# Reshaping a nanobody interface with ribosomal protein L7Ae

A phenylalanine was the lone aromatic residue in the binding site on ribosomal protein L7Ae from Lachnospiraceae. It shared a mostly helical surface with a leucine and a methionine, and serines and lysines added polar groups to this greasy patch. All the structures and binding effects described here came from computation, and none from experiment.

Target sequence: MIDPIFSMLGLAQKAGRIASGEFSVEKAVKERKAYLVIIAEDASDNTKKHFTDMCNYRNIPYRIHGESSDLGPCLGKAFRMTVAVCDAGFAKSIIDKIDRFCTARRNLNGEN

Starting nanobody: QWQLVESGGGLVQAGGSLRLSCTASGFTVSYHHMGWYRQTAGNEREWVALIDIDGFTLYADSVKGRFTISRDNAKNTVYLQMNSLKPEDTAVYYCTAYDPYSGGGTEQYWGQGTPVTVSS

Backbone model:
């Protein structure tokens, strides 16, 4: 199964609706521009806690999905630990795809 | 080999409506993310609307509630219905396609554009 999240992130970037990297994501969250924060699975526990706490305080959805080496290239970067989706429509589509991808992957591999 | 042809642009009074069409050849629109951008003189192209491969429709805030993107798979065509047009909607409108499954996921195809002028 091809992971469709990265193509949508690339389109969101081309549409000018992405902030990426810890400083830019934190700024987007604090300025109420972020509608979804994606945190790389390989981010440190401290980074995960920092961004999840920040999102929870502001009631902003977040997902831990993908490796930093997967998130970076679709945005024209080598690696990215955090990404903010700064459009409600893109965010809804990406959340749906993340959640459906995880469900489909579990079904193909079973519950083991 | 891939081609997108836009049509339906023109001159319209503020408050009026236009429907833009974009017909694809060389690929199937339902297997692509399809979208519309627009460009005013001296500015970068700005995103307007998208219909993704799953059928989610997405809009820039400036057009939300006034524009509707749709597709007709039998005609291999994407539409942008533009209602309640404002002078600031004046631009060249470009259809675009993005194949999520090929070329490292970064290839985006563009039409030639169709000009829309909204007069007050």
């Amino acid at each position: 199964m091809i992971d469709p999240i990265f193509s949508m992130l690339g389109l969101a970037q081309k549409a000018g609706r992405i902030a990426s990297g810890e400083f830019s994501v934190e700024k987007a969250v604090k300025e109420r521009k972020a509608y979804l924060v994606i945190i790389a699975e390989d981010a440190s526990d401290n980074t995960k806690k920092h961004f999840t706490d920040m999102c929870n305080y502001r009631n902003i959805p977040y997902r831990i999905h993908g490796e930093s080496s997967d998130l970076g290239p679709c945005l024209g970067k080598a690696f990215r630990m955090t990404v903010a989706v700064c459009d409600a429509g893109f965010a809804k589509s990406i959340i749906d795809k993340i959640d459906r991808f995880c469900t489909a992957r579990r079904n193909l591999n079973g519950e083991n | 080999q891939w081609q997108l042809v836009e049509s339906g642009g023109g001159l319209v009074q503020a408050g009026g409506s236009l429907r833009l069409s974009c017909t694809a050849s060389g690929f199937t629109v339902s297997y692509h993310h399809m979208g519309w951008y627009r460009q005013t003189a001296g500015n970068e192209r700005e995103w307007v609307a998208l219909i993704d491969i799953d059928g989610f429709t997405l809009y820039a805030d400036s057009v939300k509630g006034r524009f509707t993107i749709s597709r007709d798979n039998a005609k291999n065509t994407v539409y942008l219905q533009m209602n309640s047009l404002k002078p600031e909607d004046t631009a060249v409108y470009y259809c675009t396609a993005y194949d999520p499954y090929s070329g490292g996921g970064t290839e985006q195809y563009w039409g030639q554009g169709t000009p829309v002028t909204v007069s007050s």

In the starting model, the binder's Trp47, Leu50 and Leu58 gathered around that phenylalanine, target Phe90, while its His33, Leu50 and Tyr98 covered target Leu11. Asp52 and Asp54, in the binder's CDR2 loop, formed salt bridges with target Lys97. A script chose the replacements, applying each round to the best design so far.

## Round 1: F56E+G105E

Together, F56E in CDR2 and G105E in CDR3 were predicted to be beneficial. Binder Phe56 had rested against target Ser93 and Asp96, whereas Glu56 hydrogen-bonded to Ser93 and formed a salt bridge with target Lys97. Binder position 105 had no steady partner before or after. Elsewhere, binder Gln108 met target Lys14, and some packing on target Met8 and Arg17 disappeared. The polar pairing at 56 was the likelier cause, though neither replacement was tested alone. Both were carried forward.

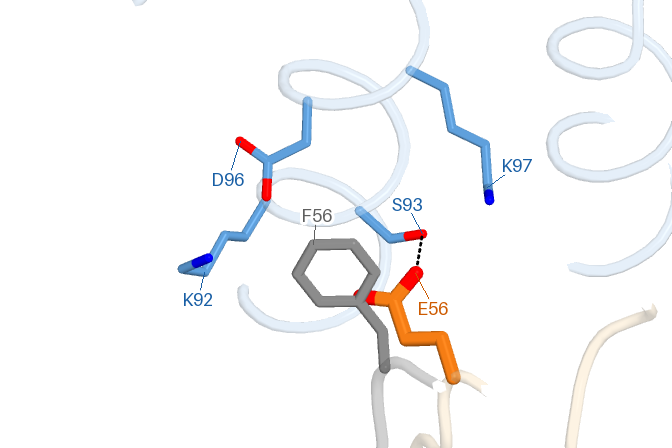
F56E beside target Lys92, Ser93, Asp96 and Lys97, with the old side chain gray, the new one orange and target residues blue. Only one of the repeated predictions is pictured each time, with dashes for its possible hydrogen bonds; only those that persist from model to model count as bonds in the text.

## Round 2: L58K

L58K, in CDR2, was predicted to be strongly deleterious. Like leucine, the lysine lay against target Gly89 and Phe90, and it added a hydrogen bond to target Ser93. However, binder Glu56 lost its own bond to that serine, and binder Asp52 lost its salt bridge with target Lys97. A charge beside the nonpolar patch probably cost more than the new bond repaid. Leu58 stayed.

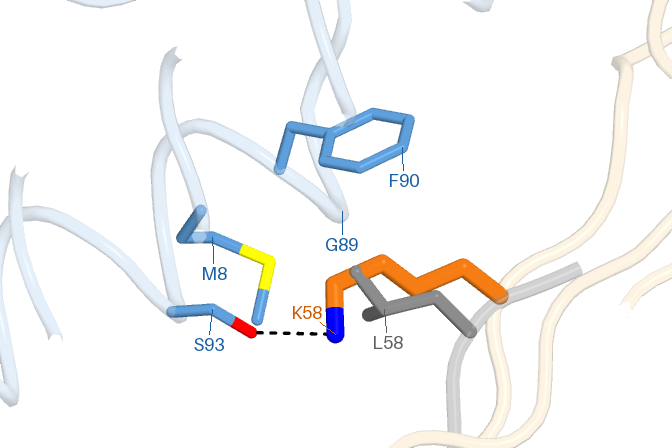
L58K with target Met8, Gly89, Phe90 and Ser93.

## Round 3: Y101F

Removing a CDR3 hydroxyl with Y101F was predicted to be neutral. Either ring leaned on target Ile2, suggesting that the hydroxyl added little to this nonpolar contact. The replacement was not kept.

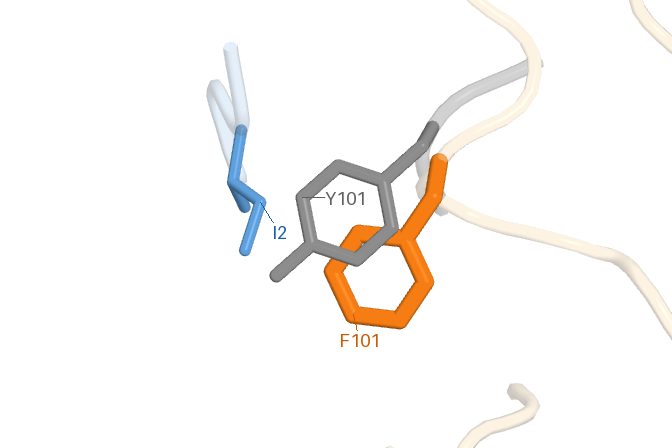
Y101F next to target Ile2.

## Round 4: H33D

In CDR1, H33D was predicted to be severely damaging. Histidine had hydrogen-bonded to target Ser7 and touched target Leu11, and aspartate kept only the latter contact. Binder Tyr98 also left Ser7, and new CDR3 contacts with target Ile2, Lys14 and Gly76 did not compensate. The lost bond may have mattered, as may adding an acid to a binding surface that already carried Asp52. His33 was retained.

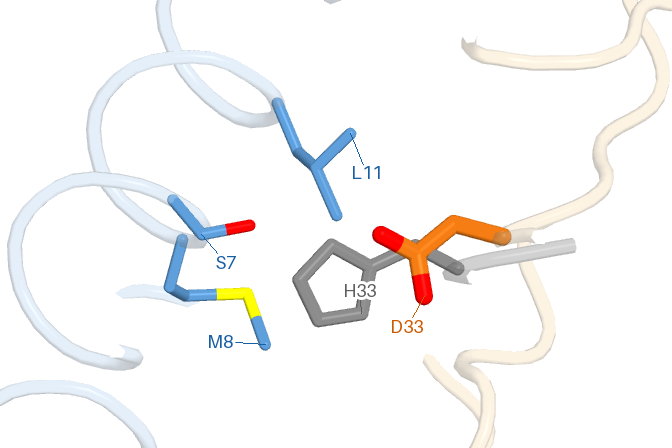
H33D with target Ser7, Met8 and Leu11.

## Round 5: Q108D

The CDR3 replacement Q108D was predicted to be deleterious and was dropped. Aspartate preserved glutamine's packing against target Lys14 and added a salt bridge to it, so the contacts did not explain the loss. In general, an ion pair need not repay the cost of pulling water away from its charges.

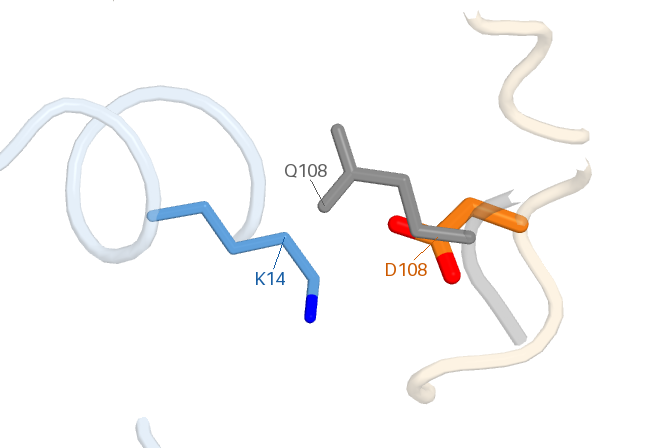
Q108D beside target Lys14.

## Round 6: E56Q+L58Y

The CDR2 pair E56Q+L58Y was predicted to be highly damaging. Binder Gln56 only grazed target Ser93, giving up both the hydrogen bond there and the salt bridge to target Lys97. The bulkier binder Tyr58 stayed on target Gly89 and Phe90, reached Met8 and bonded to Ser93. Either the missing charge or the added bulk could have been responsible, and neither replacement was kept.

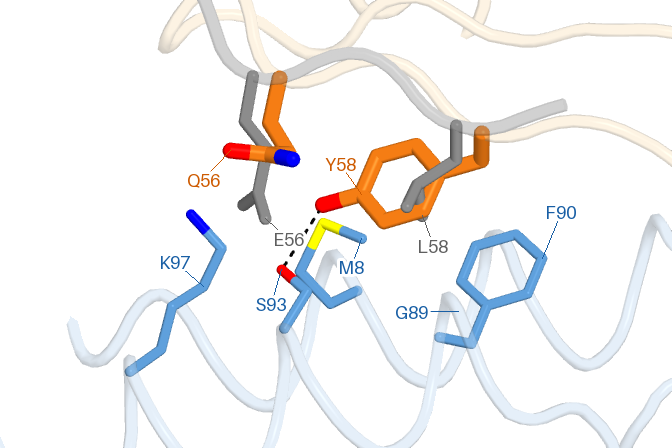
E56Q+L58Y among target Met8, Gly89, Phe90, Ser93 and Lys97.

## Round 7: E105Q

E105Q was predicted to be tolerated, with no real gain. Binder Glu105 had no stable target contact, and glutamine merely brushed target Pro73, so the charge seemed to matter little in this design. Glu105 remained.

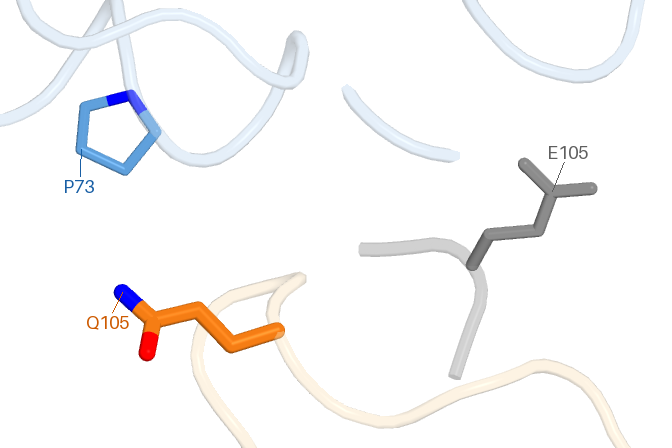
E105Q near target Pro73, with the old binder laid onto the new pose.

## Round 8: H33D+P100Y

Combining H33D with P100Y in CDR3 was predicted to be strongly deleterious. Binder His33 had engaged target Ser7 and Leu11, while binder Pro100 had only skimmed target Ile2 and Ser7. The variant could not be placed reliably on the target, leaving its contacts unknown. H33D alone had already caused a large predicted loss, so the tyrosine's share was unclear. Both were discarded.

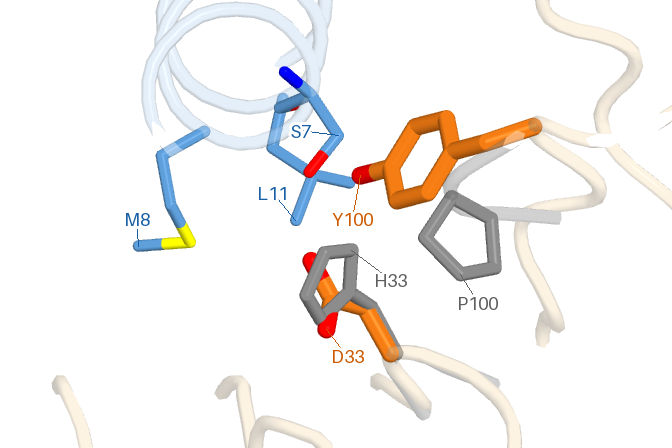
H33D+P100Y with target Ser7, Met8 and Leu11, the variant laid onto the earlier design's pose.

## Round 9: L58I

L58I was predicted to be advantageous. Isoleucine covered target Gly89 and Phe90 as leucine had, and binder Leu50 regained contact with target Met8. Moving the side-chain branch closer to the backbone may have improved the fit while keeping the position compact and nonpolar. This variant became the best design so far.

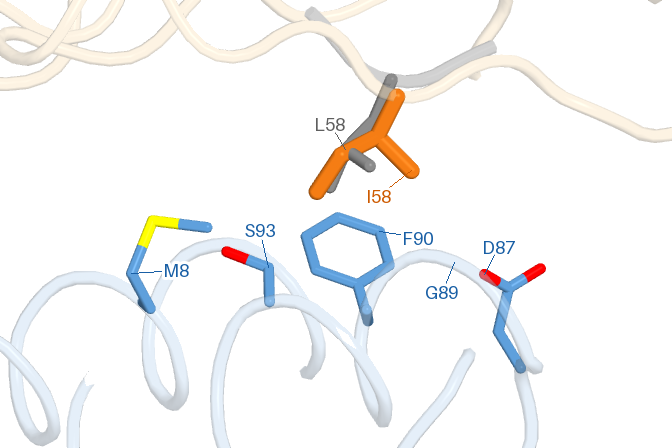
L58I with target Met8, Asp87, Gly89, Phe90 and Ser93.

## Round 10: D54L+Y98W

The net effect of D54L in CDR2 and Y98W in CDR3 was predicted to be neutral. The binder shifted on the target, and position 54 traded its salt bridge with target Lys97 for nonpolar contact with target Ile2 and Pro4. Binder Trp98 held target Leu11 and Lys14 but lacked tyrosine's contacts with Ser7 and Gly10.

Binder Asp52 took over the Ser7 hydrogen bond from His33, binder Tyr37 bonded to the Lys14 backbone, and binder Leu50 left target Met8 and Phe90. Gains and losses apparently cancelled, and the pair was not adopted.

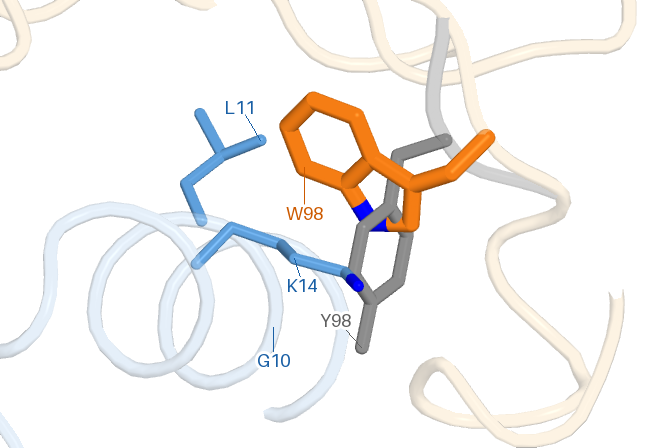
Y98W with target Gly10, Leu11 and Lys14, the old binder laid onto the new pose.

## Round 11: Y98F

Y98F was predicted to be tolerated. Phenylalanine stayed against target Leu11 and Lys14 while releasing Ser7 and Gly10, which suggested that the ring mattered more than its hydroxyl. The binder gained packing on target Met8 and a bond from Tyr37 to the Lys14 backbone, but lost its Asp54 salt bridge and its Gln108 contact. With no clear benefit, Tyr98 stayed.

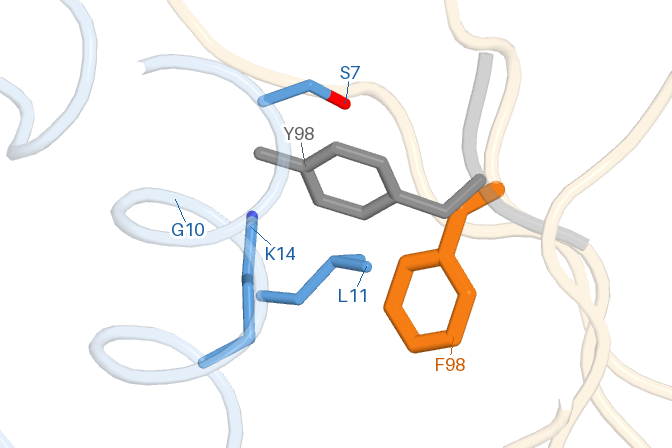
Y98F against target Ser7, Gly10, Leu11 and Lys14.

## Round 12: H33D

Repeated on the design carrying Ile58, H33D was again predicted to be severely damaging. Histidine had bonded to target Ser7 and lain against Met8 and Leu11, but the aspartate variant yielded no trustworthy arrangement to compare. As in round 4, an extra acid seemed ill-suited to these surroundings, and it was rejected.

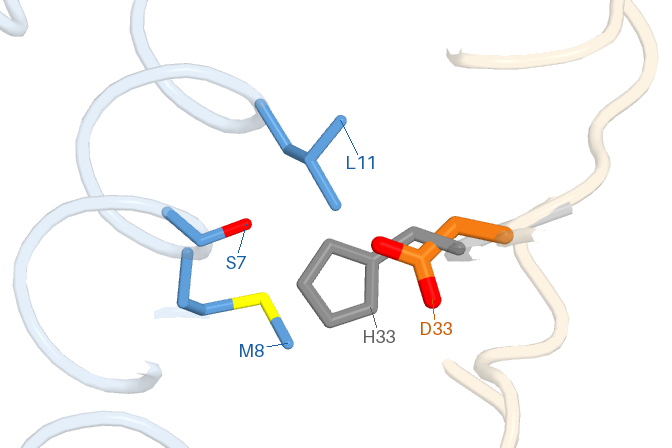
H33D beside target Ser7, Met8 and Leu11.

## Round 13: Q108D

This time Q108D was predicted to be neutral. Aspartate again kept the contact with target Lys14 and added a salt bridge, without improving the design. Nothing in the contacts explained why the result was milder than in round 5. Gln108 was retained.

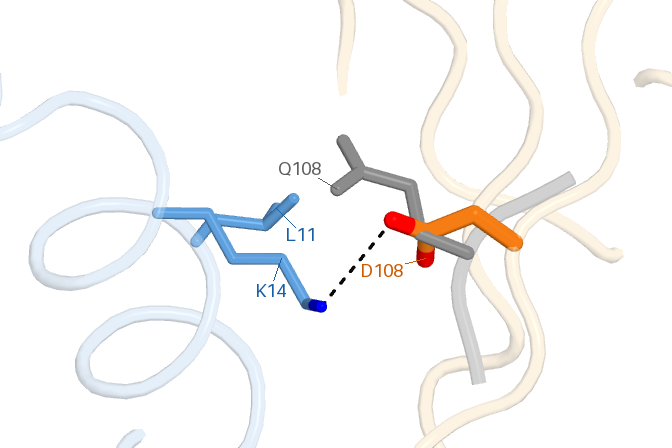
Q108D with target Leu11 and Lys14.

## Round 14: Y98I

Y98I was predicted to be deleterious. Tyrosine had stretched across target Ser7, Gly10, Leu11 and Lys14, whereas isoleucine reached only Leu11. Since phenylalanine and tryptophan had both kept Lys14 as well, a broad ring probably covered this helix in a way that a short, branched chain could not. The replacement was dropped.

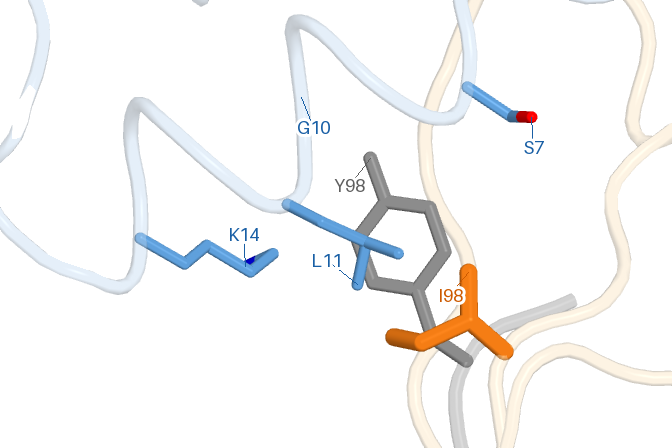
Y98I with target Ser7, Gly10, Leu11 and Lys14.

## Round 15: H33M+I58Q

H33M+I58Q was predicted to be highly deleterious, and no dependable model of the complex emerged. Methionine removed the binder ring that had bonded to target Ser7, while glutamine put a polar amide where isoleucine had met target Gly89 and Phe90. Either could have hurt, and neither was carried forward.

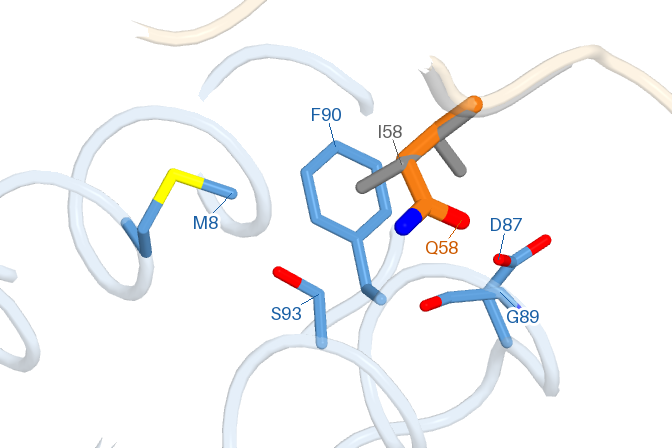
I58Q with target Met8, Asp87, Gly89, Phe90 and Ser93, the variant laid onto the earlier design's pose.

## Round 16: L50F+Y98R

Pairing L50F in CDR2 with Y98R was predicted to be strongly damaging. Binder Leu50 had nestled among target Met8, Leu11 and Phe90, and binder Tyr98 had lain along the helix carrying Leu11. The variant's placement was too uncertain to give contacts. Phenylalanine may have crowded the patch, or arginine may have brought charge too near it. The best design so far was unchanged.

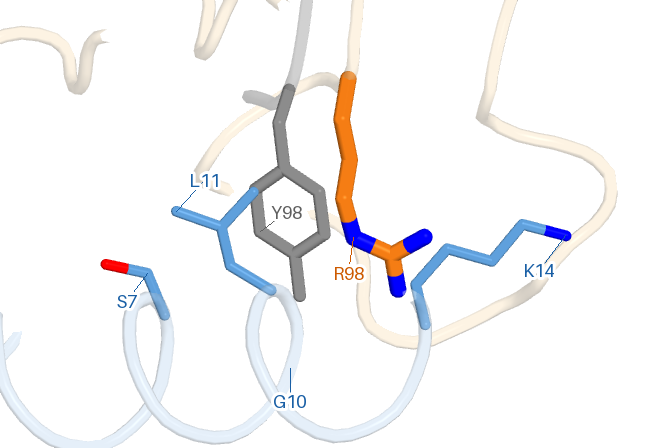
Y98R with target Ser7, Gly10, Leu11 and Lys14.

## Round 17: H33D+D52L

H33D combined with D52L in CDR2 was predicted to be beneficial. Binder Asp33 kept target Leu11 but lost histidine's contacts with Ser7 and Met8. Binder Leu52 settled against Met8, giving up aspartate's salt bridge to target Lys97.

Elsewhere, binder Tyr37 bonded to the backbone of target Lys14, and binder Glu105 gained a salt bridge to Lys14 and contact with target Gly76. The binder's Leu50, Asp54 and Tyr98 let go of target Met8, Lys97 and Ser7, respectively.

H33D alone had fared very poorly on this same design, so D52L reversed its effect. Plausibly, leucine restored cover over Met8 and removed an acid that would have repelled Asp33. D52L was never tried alone, so whether Asp33 helped or was merely accommodated stayed unknown. Both were carried forward.

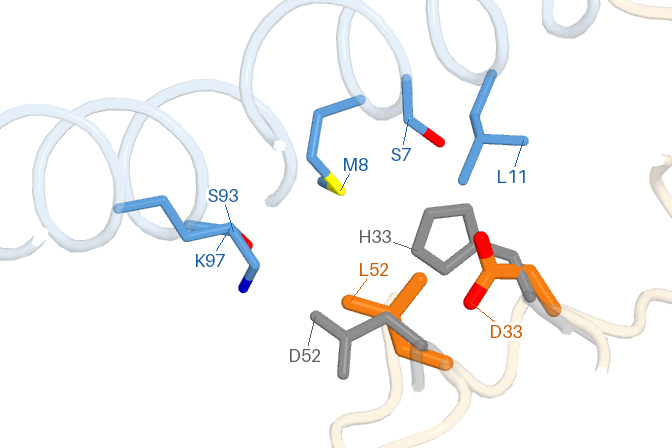
H33D+D52L among target Ser7, Met8, Leu11, Ser93 and Lys97.

## Round 18: Q108D

On the updated design, Q108D was predicted to be damaging. Aspartate once more formed a salt bridge with target Lys14, and binder Tyr98 gained contact with that lysine. However, binder Glu105 lost its own bridge to Lys14 and its contact with target Gly76, and binder Thr106 lost its backbone hydrogen bond to Lys14. Here the acids may have competed for the same lysine. Gln108 stayed.

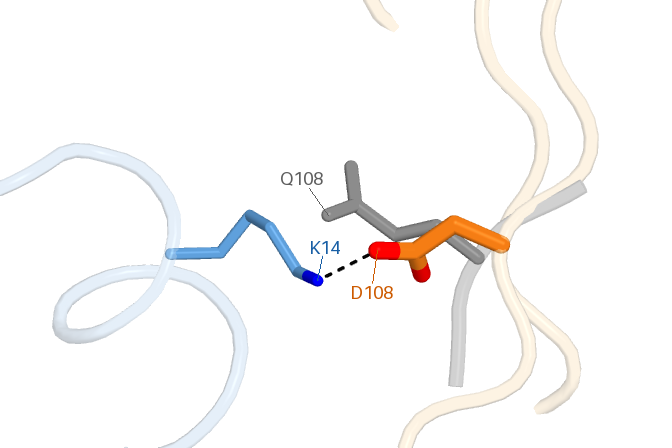
Q108D next to target Lys14.

## The final design and what the target favored

The best design overall came from round 17 and carried H33D+D52L+F56E+L58I+G105E. It was predicted to be a large improvement on the starting nanobody, with a confidently modelled interface.

Final sequence: QWQLVESGGGLVQAGGSLRLSCTASGFTVSYHDMGWYRQTAGNEREWVALILIDGETIYADSVKGRFTISRDNAKNTVYLQMNSLKPEDTAVYYCTAYDPYSGGETEQYWGQGTPVTVSS

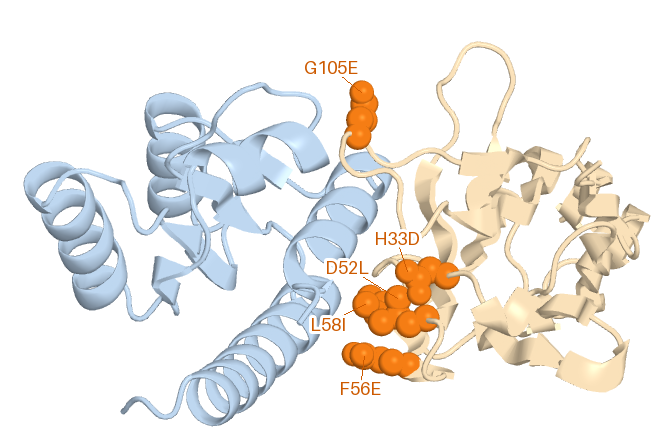
The whole final complex, with the target pale blue, the binder pale orange and side chains that differ from the start as orange spheres.

The predictions favored nonpolar cover over target Met8, Leu11 and Phe90, supplied by the binder's framework Trp47 and its aliphatic Leu50, Leu52 and Ile58. At binder position 98 they favored an aromatic ring against Leu11, with or without a hydroxyl, and the same latitude held at 101 against target Ile2. Around this core, the preferred design paired binder Glu56 with target Ser93 and Lys97, and surrounded target Lys14 with binder Tyr37, Glu105, Thr106 and an uncharged Gln108.

The predictions disfavored lysine at binder position 58, isoleucine at 98, and aspartate at 33 while Asp52 remained. Tyrosine or glutamine at 58, phenylalanine at 50 and arginine at 98 were suspect, though each appeared only within a damaging pair. Aspartate at 108 formed its salt bridge every time and never improved the design, so an added contact alone was a poor guide to predicted binding.